Interviewer: The target is sex-regulated protein janus-B from Drosophila melanogaster.

Target sequence: MKMFKSLRLLPHIVSPFQKCYSTDLISLVGVPRVKITKGQNRYLLVNIHTHGFTKYGRVIVRGADVDNHLAVFDSILEELEPEGICAKILGGGRILNEAENKKIKIYGTSRTFGGADHTRTRNILQAWTTYKDFKITVKQ

Starting minibinder: QSFIERILDRLEELLQGPNGLERAYEWLKAKKARNRARLRANPPEARAVDHMLEVLRQRIEAARAAQ

Co-folded model of the target and the binder:
């Protein structure tokens, strides 16, 4: 049985061999909490979950130097579909990652997806190994 | 943050270290034992914990077979 993918791929053809384990909570911990680029990012705050346990998820941060937040969303789906992981967008904004100065500024909103809780984004970034010693600020 | 989501955070830490699969499995077994009354009262949480234990057990077996 194939692992269930994002909503865009439901209902997926299932093989008989996937039936017992199509919903794998452990797969969520394999998704990196943070992926952002150096410099200016449009970002989304995203809850990810599996098909069989939709009420238990993890929150991840995804940013890129792109023209709109929908491009960030498309990249997230491409990342998650092979794992059968579903995403719910919690809002967006912008991240300025001055990596050379160990500073991050989180601000703004997404017209398409609404505003994210930037304090939650800051806490996630601050816990991430790459950014744990950065100065991370939120501008409302 | 739910009980299960806190478990996932801890499993993430454990899985990154040496013997991560076995350490995660043993920790979650102990967590289940310490929370028996809670899990009896909350079947969805119990199913999620049991599912995670079974996945970890299977991954440990697969890793040993690959050696």
């Amino acid at each position: 049985m194939k692992m269930f993918k994002s909503l865009r791929l439901l209902p997926h053809i299932v093989s008989p061999f996937q039936k017992c384990y199509s919903t794998d909570l452990i797969s969520l911990v394999g998704v990196p909490r943070v992926k952002i680029t150096k410099g200016q990012n449009r970002y989304l705050l995203v809850n990810i979950h599996t098909h069989g346990f939709t009420k238990y998820g993890r929150v991840i941060v995804r940013g890129a130097d792109v023209d709109n937040h929908l491009a960030v969303f498309d990249s997230i789906l491409e990342e998650l579909e092979p794992e059968g992981i579903c995403a719910k967008i919690l809002g967006g904004g912008r991240i300025l990652n001055e990596a050379e100065n160990k500073k991050i500024k989180i601000y703004g909103t997404s017209r398409t997806f609404g505003g994210a809780d930037h304090t939650r984004t800051r806490n996630i970034l601050q816990a991430w190994t790459t950014y744990k010693d950065f100065k991370i600020t939120v501008k409302q | 943050q739910s009980f299960i989501e806190r478990i996932l955070d801890r499993l993430e830490e454990l899985l990154q270290g040496p013997n991560g699969l076995e350490r995660a499995y043993e920790w979650l077994k102990a967590k289940k034992a310490r929370n028996r009354a809670r899990l009896r009262a909350n079947p969805p949480e119990a199913r999620a914990v049991d599912h995670m234990l079974e996945v970890l057990r299977q991954r440990i077996e697969a890793a040993r077979a690959a050696q």

Every structure and binding outcome here is a computer prediction, not a measurement.

The first round changes the binder's Glu12 to Trp and Ala48 to Val. What happens?

Designer: The design comes out behind in the prediction. In helix 1, Trp12 trades salt bridges to target Arg33 and Arg58 for packing against them and Ile60. In helix 3, position 48 leaves target Phe53 and Tyr56 for Tyr21 as the binder shifts. The added bulk may not fit the original arrangement, though either edit could be responsible.

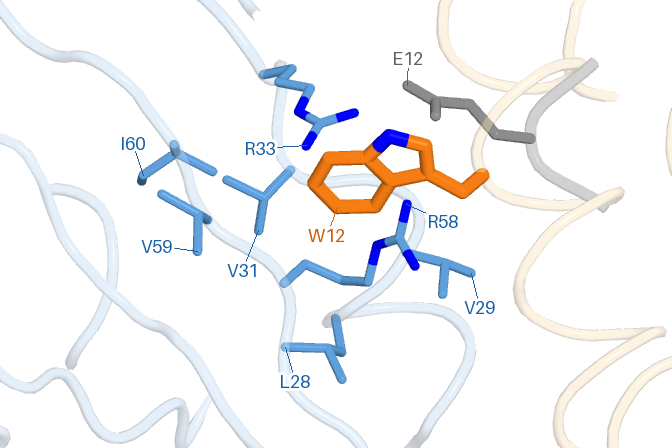
Glu12 to Trp, with the old side chain gray, the new one orange, and target residues including Val29, Arg33 and Arg58 blue. These views use one predicted model apiece and draw its polar contacts as dashes; the discussion ignores those that don't recur across predictions.

Interviewer: Back on the starting design, what about Glu5 to Ala and Met52 to Leu?

Designer: Predicted binding is far weaker, with no reliable placement of the binder. Glu5 originally lies against target Tyr56 and hydrogen-bonds to the Gly57 backbone, while Met52 covers the target's hydrophobic Leu25 and Ile26. Both contacting helices change at once, so the cause is unclear.

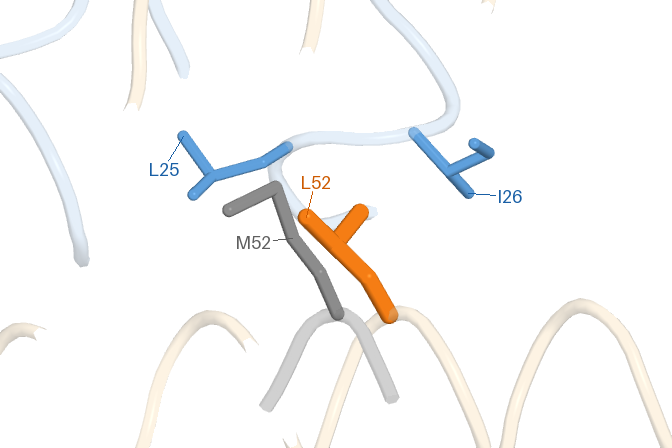
Met52 to Leu beside target Leu25 and Ile26.

Interviewer: How do Glu5 to Tyr, Leu15 to Val and Arg47 to Tyr fare?

Designer: They rank lower. Arg47 only grazes target Phe53, whereas Tyr47 packs and hydrogen-bonds around target Leu10, Ile13, Val14 and Gln18 in a shifted pose. Tyr5 meets target Phe53 and Tyr56, and Val15 meets target Val29, but binder Asp9 loses its salt bridge to target Arg33. The new contacts apparently do not repay the displacement.

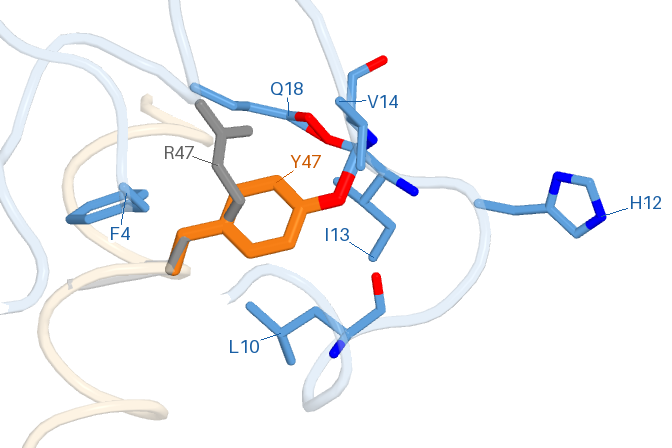
Arg47 to Tyr near target Leu10, Ile13, Val14 and Gln18, with the old binder overlaid on the new pose.

Interviewer: And Leu15 to Met with His51 to Met?

Designer: That is expected to be a weaker binder. Met15 makes firmer contact with target Ile26, and Met51 adds target Leu25 to the histidine's neighbors. However, methionine cannot replace the hydrogen bond to the target's Thr23 backbone, and binder Ala48 loses target Tyr56. Either loss might contribute.

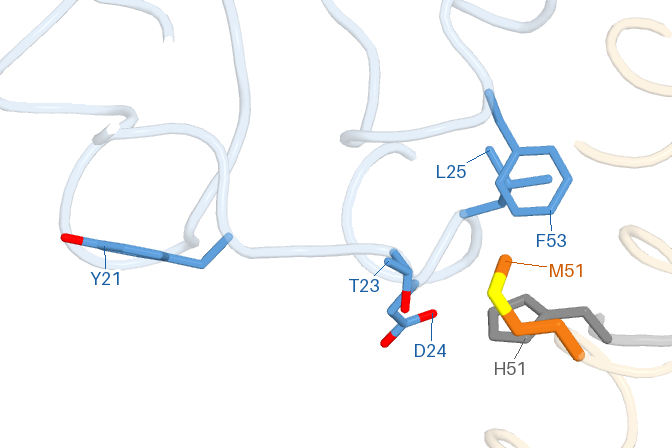
His51 to Met among target Thr23, Asp24, Leu25 and Phe53.

Interviewer: What comes of Glu5 to Pro, Ala33 to Glu and Gln58 to Arg?

Designer: Together they are predicted to improve binding, and all enter the running best. The contacts do not readily explain it. Pro5 gives up the hydrogen bond to target Gly57 and only brushes Tyr56, while binder positions 33, in helix 2, and 58, in helix 3, have no lasting target contact before or after. Elsewhere, binder Arg59 gains a hydrogen bond to target Ser27.

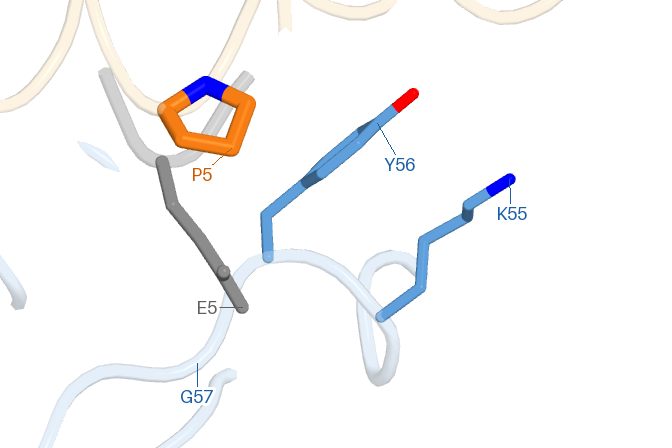
Glu5 to Pro beside target Lys55, Tyr56 and Gly57.

Interviewer: From that design, what do Met52 to Leu and Val55 to Ser do?

Designer: Predicted binding is about the same, so neither is kept. Leu52 covers target Leu25 and Ile26 as methionine does, and Ser55 replaces packing against target Asp24 with a hydrogen bond. Leucine therefore seems acceptable at 52, at least in this setting.

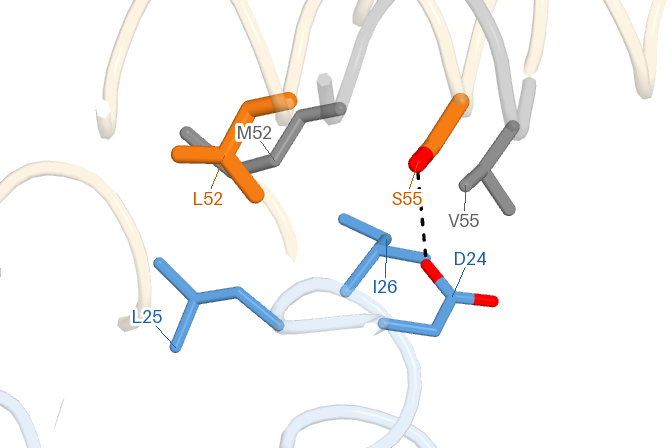
Met52 to Leu and Val55 to Ser against target Asp24, Leu25 and Ile26.

Interviewer: What about Asp9 to Tyr and Leu56 to Arg?

Designer: The design ranks far lower, and its pose is uncertain. The edits remove an acid paired with target Arg33 and Arg58 and put a charge where leucine rests on target Ile26. Either mismatch could plausibly unsettle the interface.

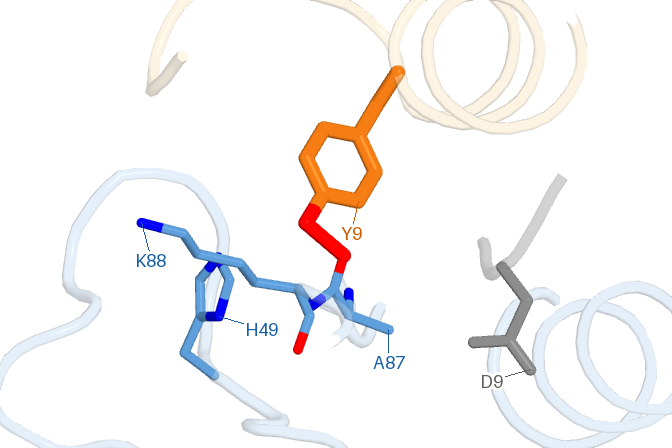
Asp9 to Tyr with target His49, Ala87 and Lys88, the old binder overlaid on the new pose.

Interviewer: Suppose the edits are Leu8 to Ser and Glu45 to Val?

Designer: They are predicted to impair binding greatly, leaving no dependable docking position. Leu8 sits against target Val29, whereas Glu45 hardly reaches target Tyr56. Putting a small polar serine at a hydrophobic contact is the likelier cause, though it is not isolated.

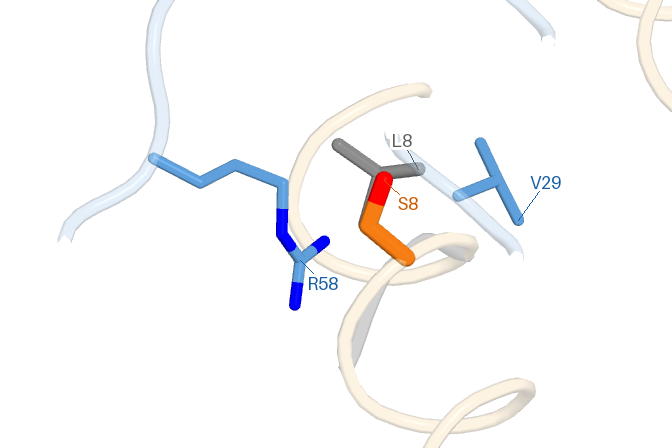
Leu8 to Ser near target Val29 and Arg58, with the old binder superimposed on the new pose.

Interviewer: And Leu8 to Phe with His51 to Asn?

Designer: This pair comes out ahead in the prediction and joins the running best. Phe8 reaches beyond target Val29 to Leu25, Leu28, Tyr56 and Arg58. Asn51 keeps a hydrogen bond to the target's Thr23 backbone and adds the Leu25 backbone. The ring probably fills a largely hydrophobic patch while the short amide suits the exposed backbone, but their contributions cannot be separated.

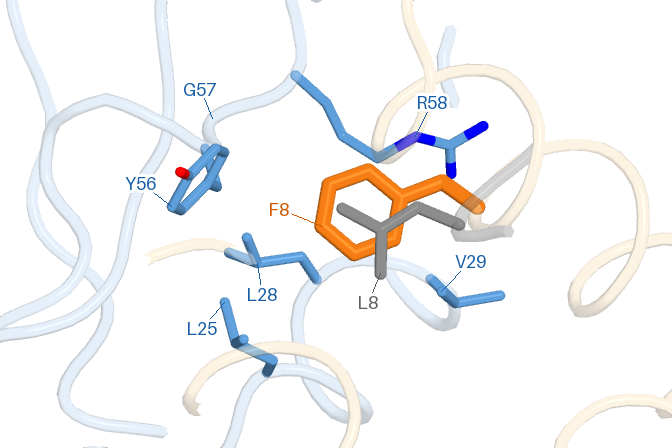
Leu8 to Phe among target Leu25, Leu28, Val29, Tyr56 and Arg58.

Interviewer: How does that design respond to Leu11 to Phe and Ala48 to Leu?

Designer: It is expected to be a far weaker binder, with no trustworthy pose. Leu11 touches target Val29, and Ala48 nestles against target Phe53 and Tyr56. Both edits add bulk, so crowding is a reasonable inference, consistent with the earlier valine at 48.

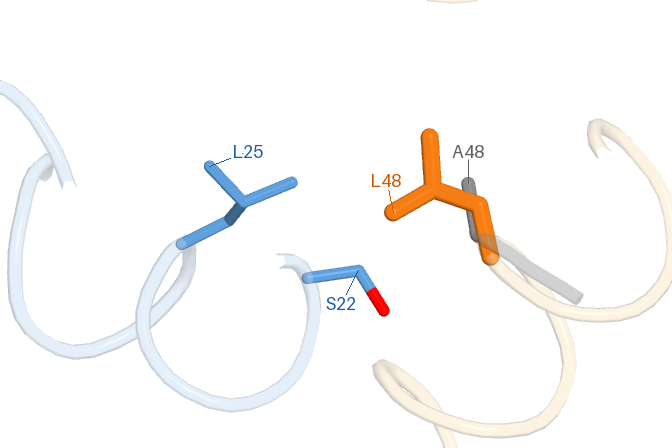
Ala48 to Leu near target Ser22 and Leu25, with the old binder overlaid on the new pose.

Interviewer: What follows from Glu12 to Arg and Asn51 to Leu?

Designer: The design falls far behind in the prediction and cannot be placed reliably. Glu12 pairs with target Arg58, so arginine there may be repelled. Leucine also lacks the amide with which Asn51 bonds to the target backbone at Thr23 and Leu25. This round alone cannot distinguish those effects.

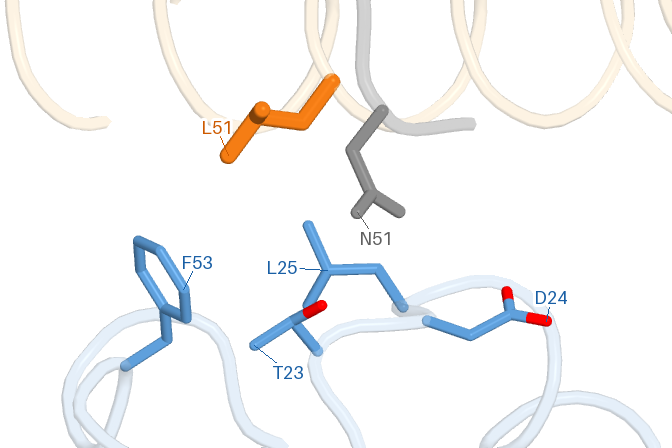
Asn51 to Leu beside target Thr23, Asp24, Leu25 and Phe53.

Interviewer: What about Pro44 to Asp and Val55 to Gly?

Designer: Predicted binding is slightly stronger, and both helix 3 edits are carried forward. Asp44 keeps proline's contact with target Tyr56 and adds a salt bridge to target Lys55. Gly55 surrenders most of valine's packing against target Asp24 and Ile26, while the binder's Arg58 now pairs with that Asp24. The new charge pairs may narrowly outweigh the lost packing.

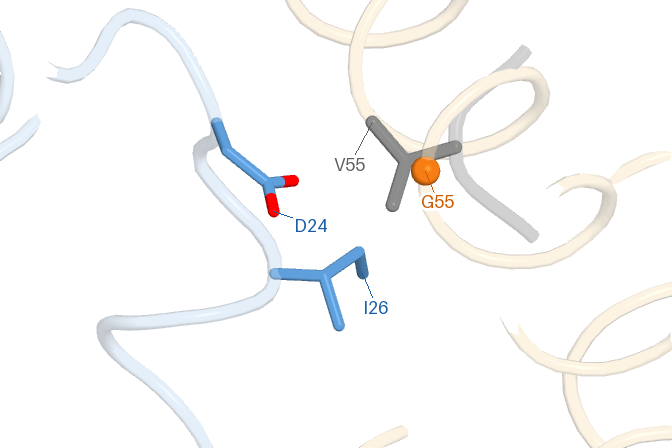
Val55 to Gly beside target Asp24 and Ile26.

Interviewer: And Arg6 to Gln, together with the reversal Asp44 to Pro?

Designer: The ranking is essentially unchanged, and the running best stays. Position 6 has no persistent target contact either way. Pro44 loses the salt bridge to target Lys55 and most contact with Tyr56, which suggests that this bridge contributes little by itself.

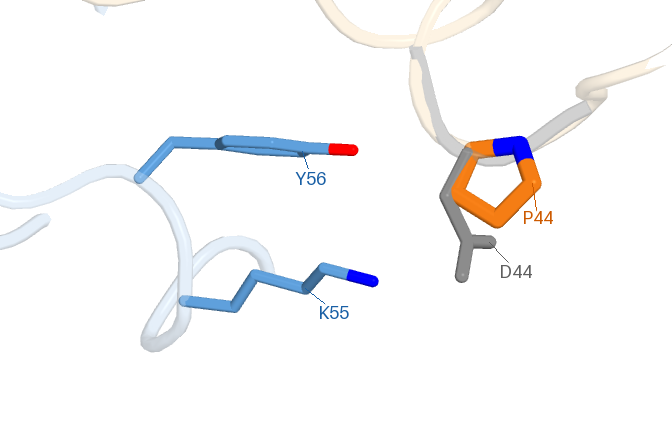
Asp44 to Pro beside target Lys55 and Tyr56.

Interviewer: How do Phe8 to Ala, Glu12 to Ile and Arg59 to His fare?

Designer: They rank far lower. Ala8 only skims target Val29, abandoning the ring's contacts with Leu25, Tyr56 and Arg58. Ile12 still touches target Val29 and His59 still touches target Ile26, but their respective salt bridges to target Arg58 and Asp24 disappear. Binder Asp9 also loses target Arg58. Lost packing and lost charge pairing may both matter.

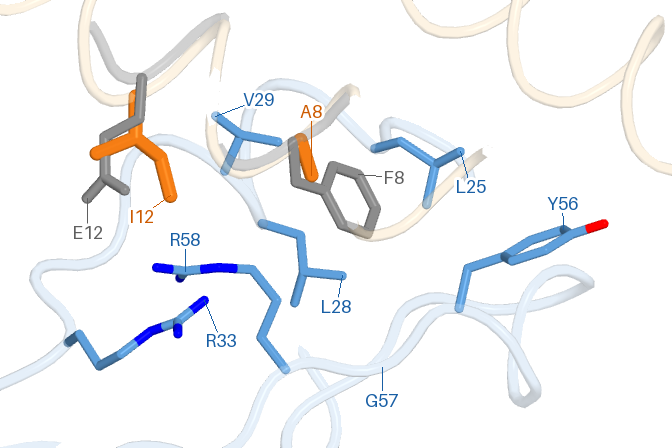
Phe8 to Ala and Glu12 to Ile near target Leu25, Val29, Arg33, Tyr56 and Arg58.

Interviewer: What happens with Phe8 to Trp and Gly55 to His?

Designer: They are predicted to impair binding. Trp8 gains target Leu28 but loses Tyr56, and His55 presses against target Asp24 and Ile26, which glycine scarcely reaches. Salt bridges vanish between binder Asp9 and target Arg58, and between binder Arg58 and target Asp24. The larger rings may be disturbing their neighbors.

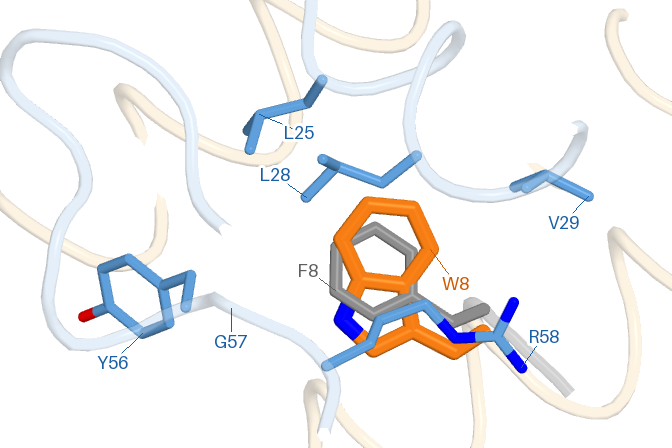
Phe8 to Trp among target Leu25, Leu28, Val29, Tyr56 and Arg58.

Interviewer: And Ile4 to Gln with Phe8 to Glu?

Designer: Predicted binding is much weaker. Gln4 retains isoleucine's contact with target Tyr56. Glu8 forms a salt bridge to target Arg58, but binder Asp9 loses its own, and the ring's packing against target Leu25 and Tyr56 is gone. A charge pair seems a poor substitute for hydrophobic coverage here.

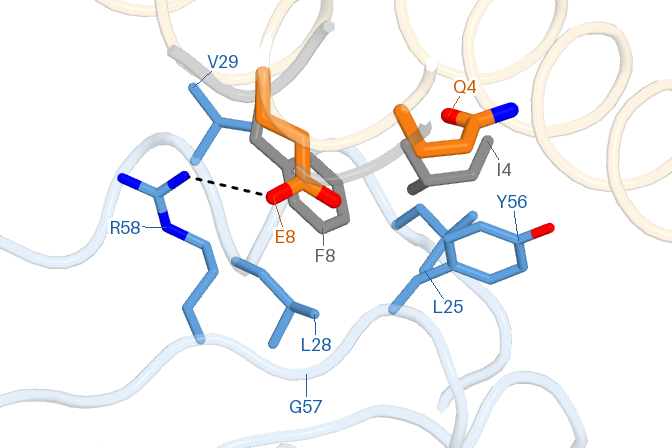
Phe8 to Glu and Ile4 to Gln near target Leu25, Val29, Tyr56 and Arg58.

Interviewer: What do Asp9 to Gln and Asn51 to Leu give?

Designer: The design comes out about level in the prediction and is not adopted. Gln9 loses the salt bridges to target Arg33 and Arg58. Leu51 loses the backbone hydrogen bonds but lies against target Thr23, Leu25 and Phe53. Neither set of polar contacts appears indispensable, then. That points toward Arg12 as the problem in the earlier Leu51 round, and toward tyrosine's bulk or Arg56 in the Tyr9 round.

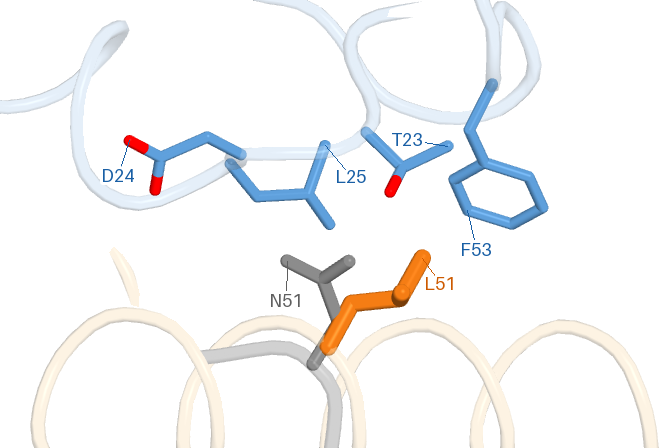
Asn51 to Leu among target Thr23, Asp24, Leu25 and Phe53.

Interviewer: How about Glu12 to Phe and Asp44 to Phe?

Designer: Predicted binding hardly moves, so the running best stands. Phe12 gives up the salt bridge to target Arg58 and spreads from Val29 to Gly30, Pro32 and Trp128. Phe44 exchanges its charge pairing for packing across target Phe53, Lys55 and Tyr56. The added surface contact may offset the lost salt bridges.

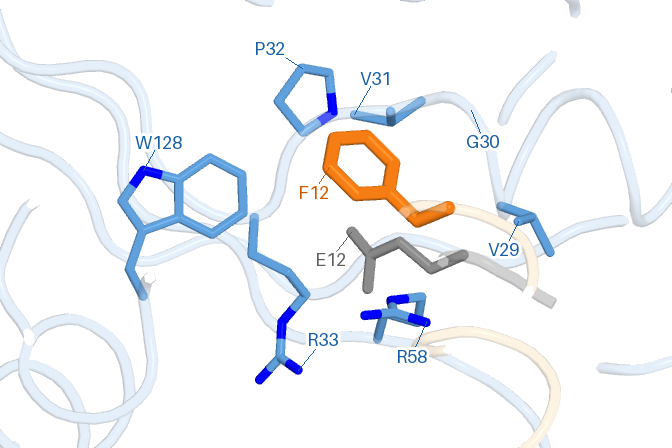
Glu12 to Phe near target Val29, Gly30, Pro32, Arg58 and Trp128.

Interviewer: And Asn51 to Gln with Gly55 to Gln?

Designer: That design ranks lower. The longer Gln51 retains only target Phe53, while Gln55 takes over the hydrogen bonds to the target backbone at Thr23 and Leu25 and adds Ile26. Meanwhile, binder Phe8 loses target Leu25, and binder Arg58 loses target Asp24. Relocating those bonds seems to cost more nearby than it gains.

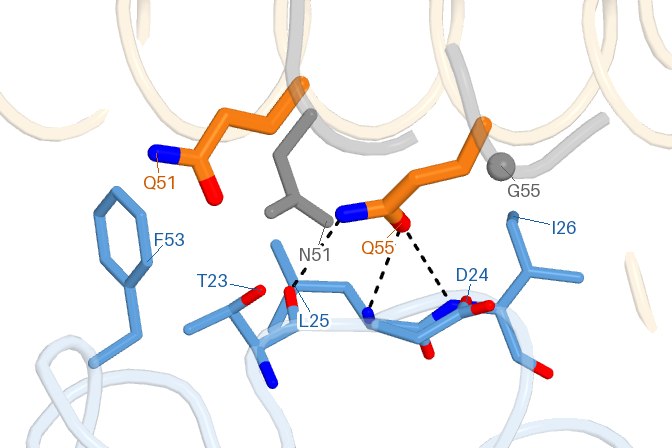
Asn51 to Gln and Gly55 to Gln beside target Thr23, Asp24, Leu25, Ile26 and Phe53.

Interviewer: Which design is best overall?

Designer: The one carrying Glu5 to Pro, Leu8 to Phe, Ala33 to Glu, Pro44 to Asp, His51 to Asn, Val55 to Gly and Gln58 to Arg. It is expected to be a far stronger binder than the start, and its interface is predicted with confidence.

Its sequence is: QSFIPRIFDRLEELLQGPNGLERAYEWLKAKKERNRARLRANPDEARAVDNMLEGLRRRIEAARAAQ

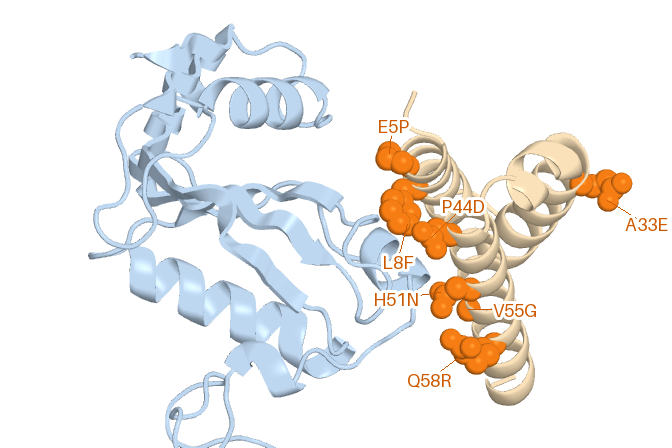
The whole final complex, with the target pale blue, the binder pale orange and side chains that differ from the start as orange spheres.

Interviewer: So what does this target want from a binder?

Designer: The predictions favor hydrophobic coverage of target Leu25, Ile26, Val29, Phe53 and Tyr56 by helices 1 and 3. Because the edits come in groups, each positional preference is an inference. On the binder, phenylalanine appears to suit position 8, supported by Ile4 and Leu15. Position 48 seems best kept as a small alanine against the target's aromatic rings, with methionine or leucine at 52 and leucine at 56. A short amide at 51 reaches the target backbone, although leucine can be tolerated, and a small residue suits 55.

Around that core, the favored design matches charges. Binder Asp9 and Glu12 face the target's Arg33 and Arg58 patch, binder Asp44 meets target Lys55, and binder Arg58 and Arg59 meet target Asp24. The binder's acids can give way to certain neutral residues at little predicted cost.

The predictions disfavor designs with a small, polar or oversized residue at binder position 8, positive charge at 12 or 56, or extra bulk at 9, 11, 48 or 55, as well as those that gain contacts by shifting the binder's pose.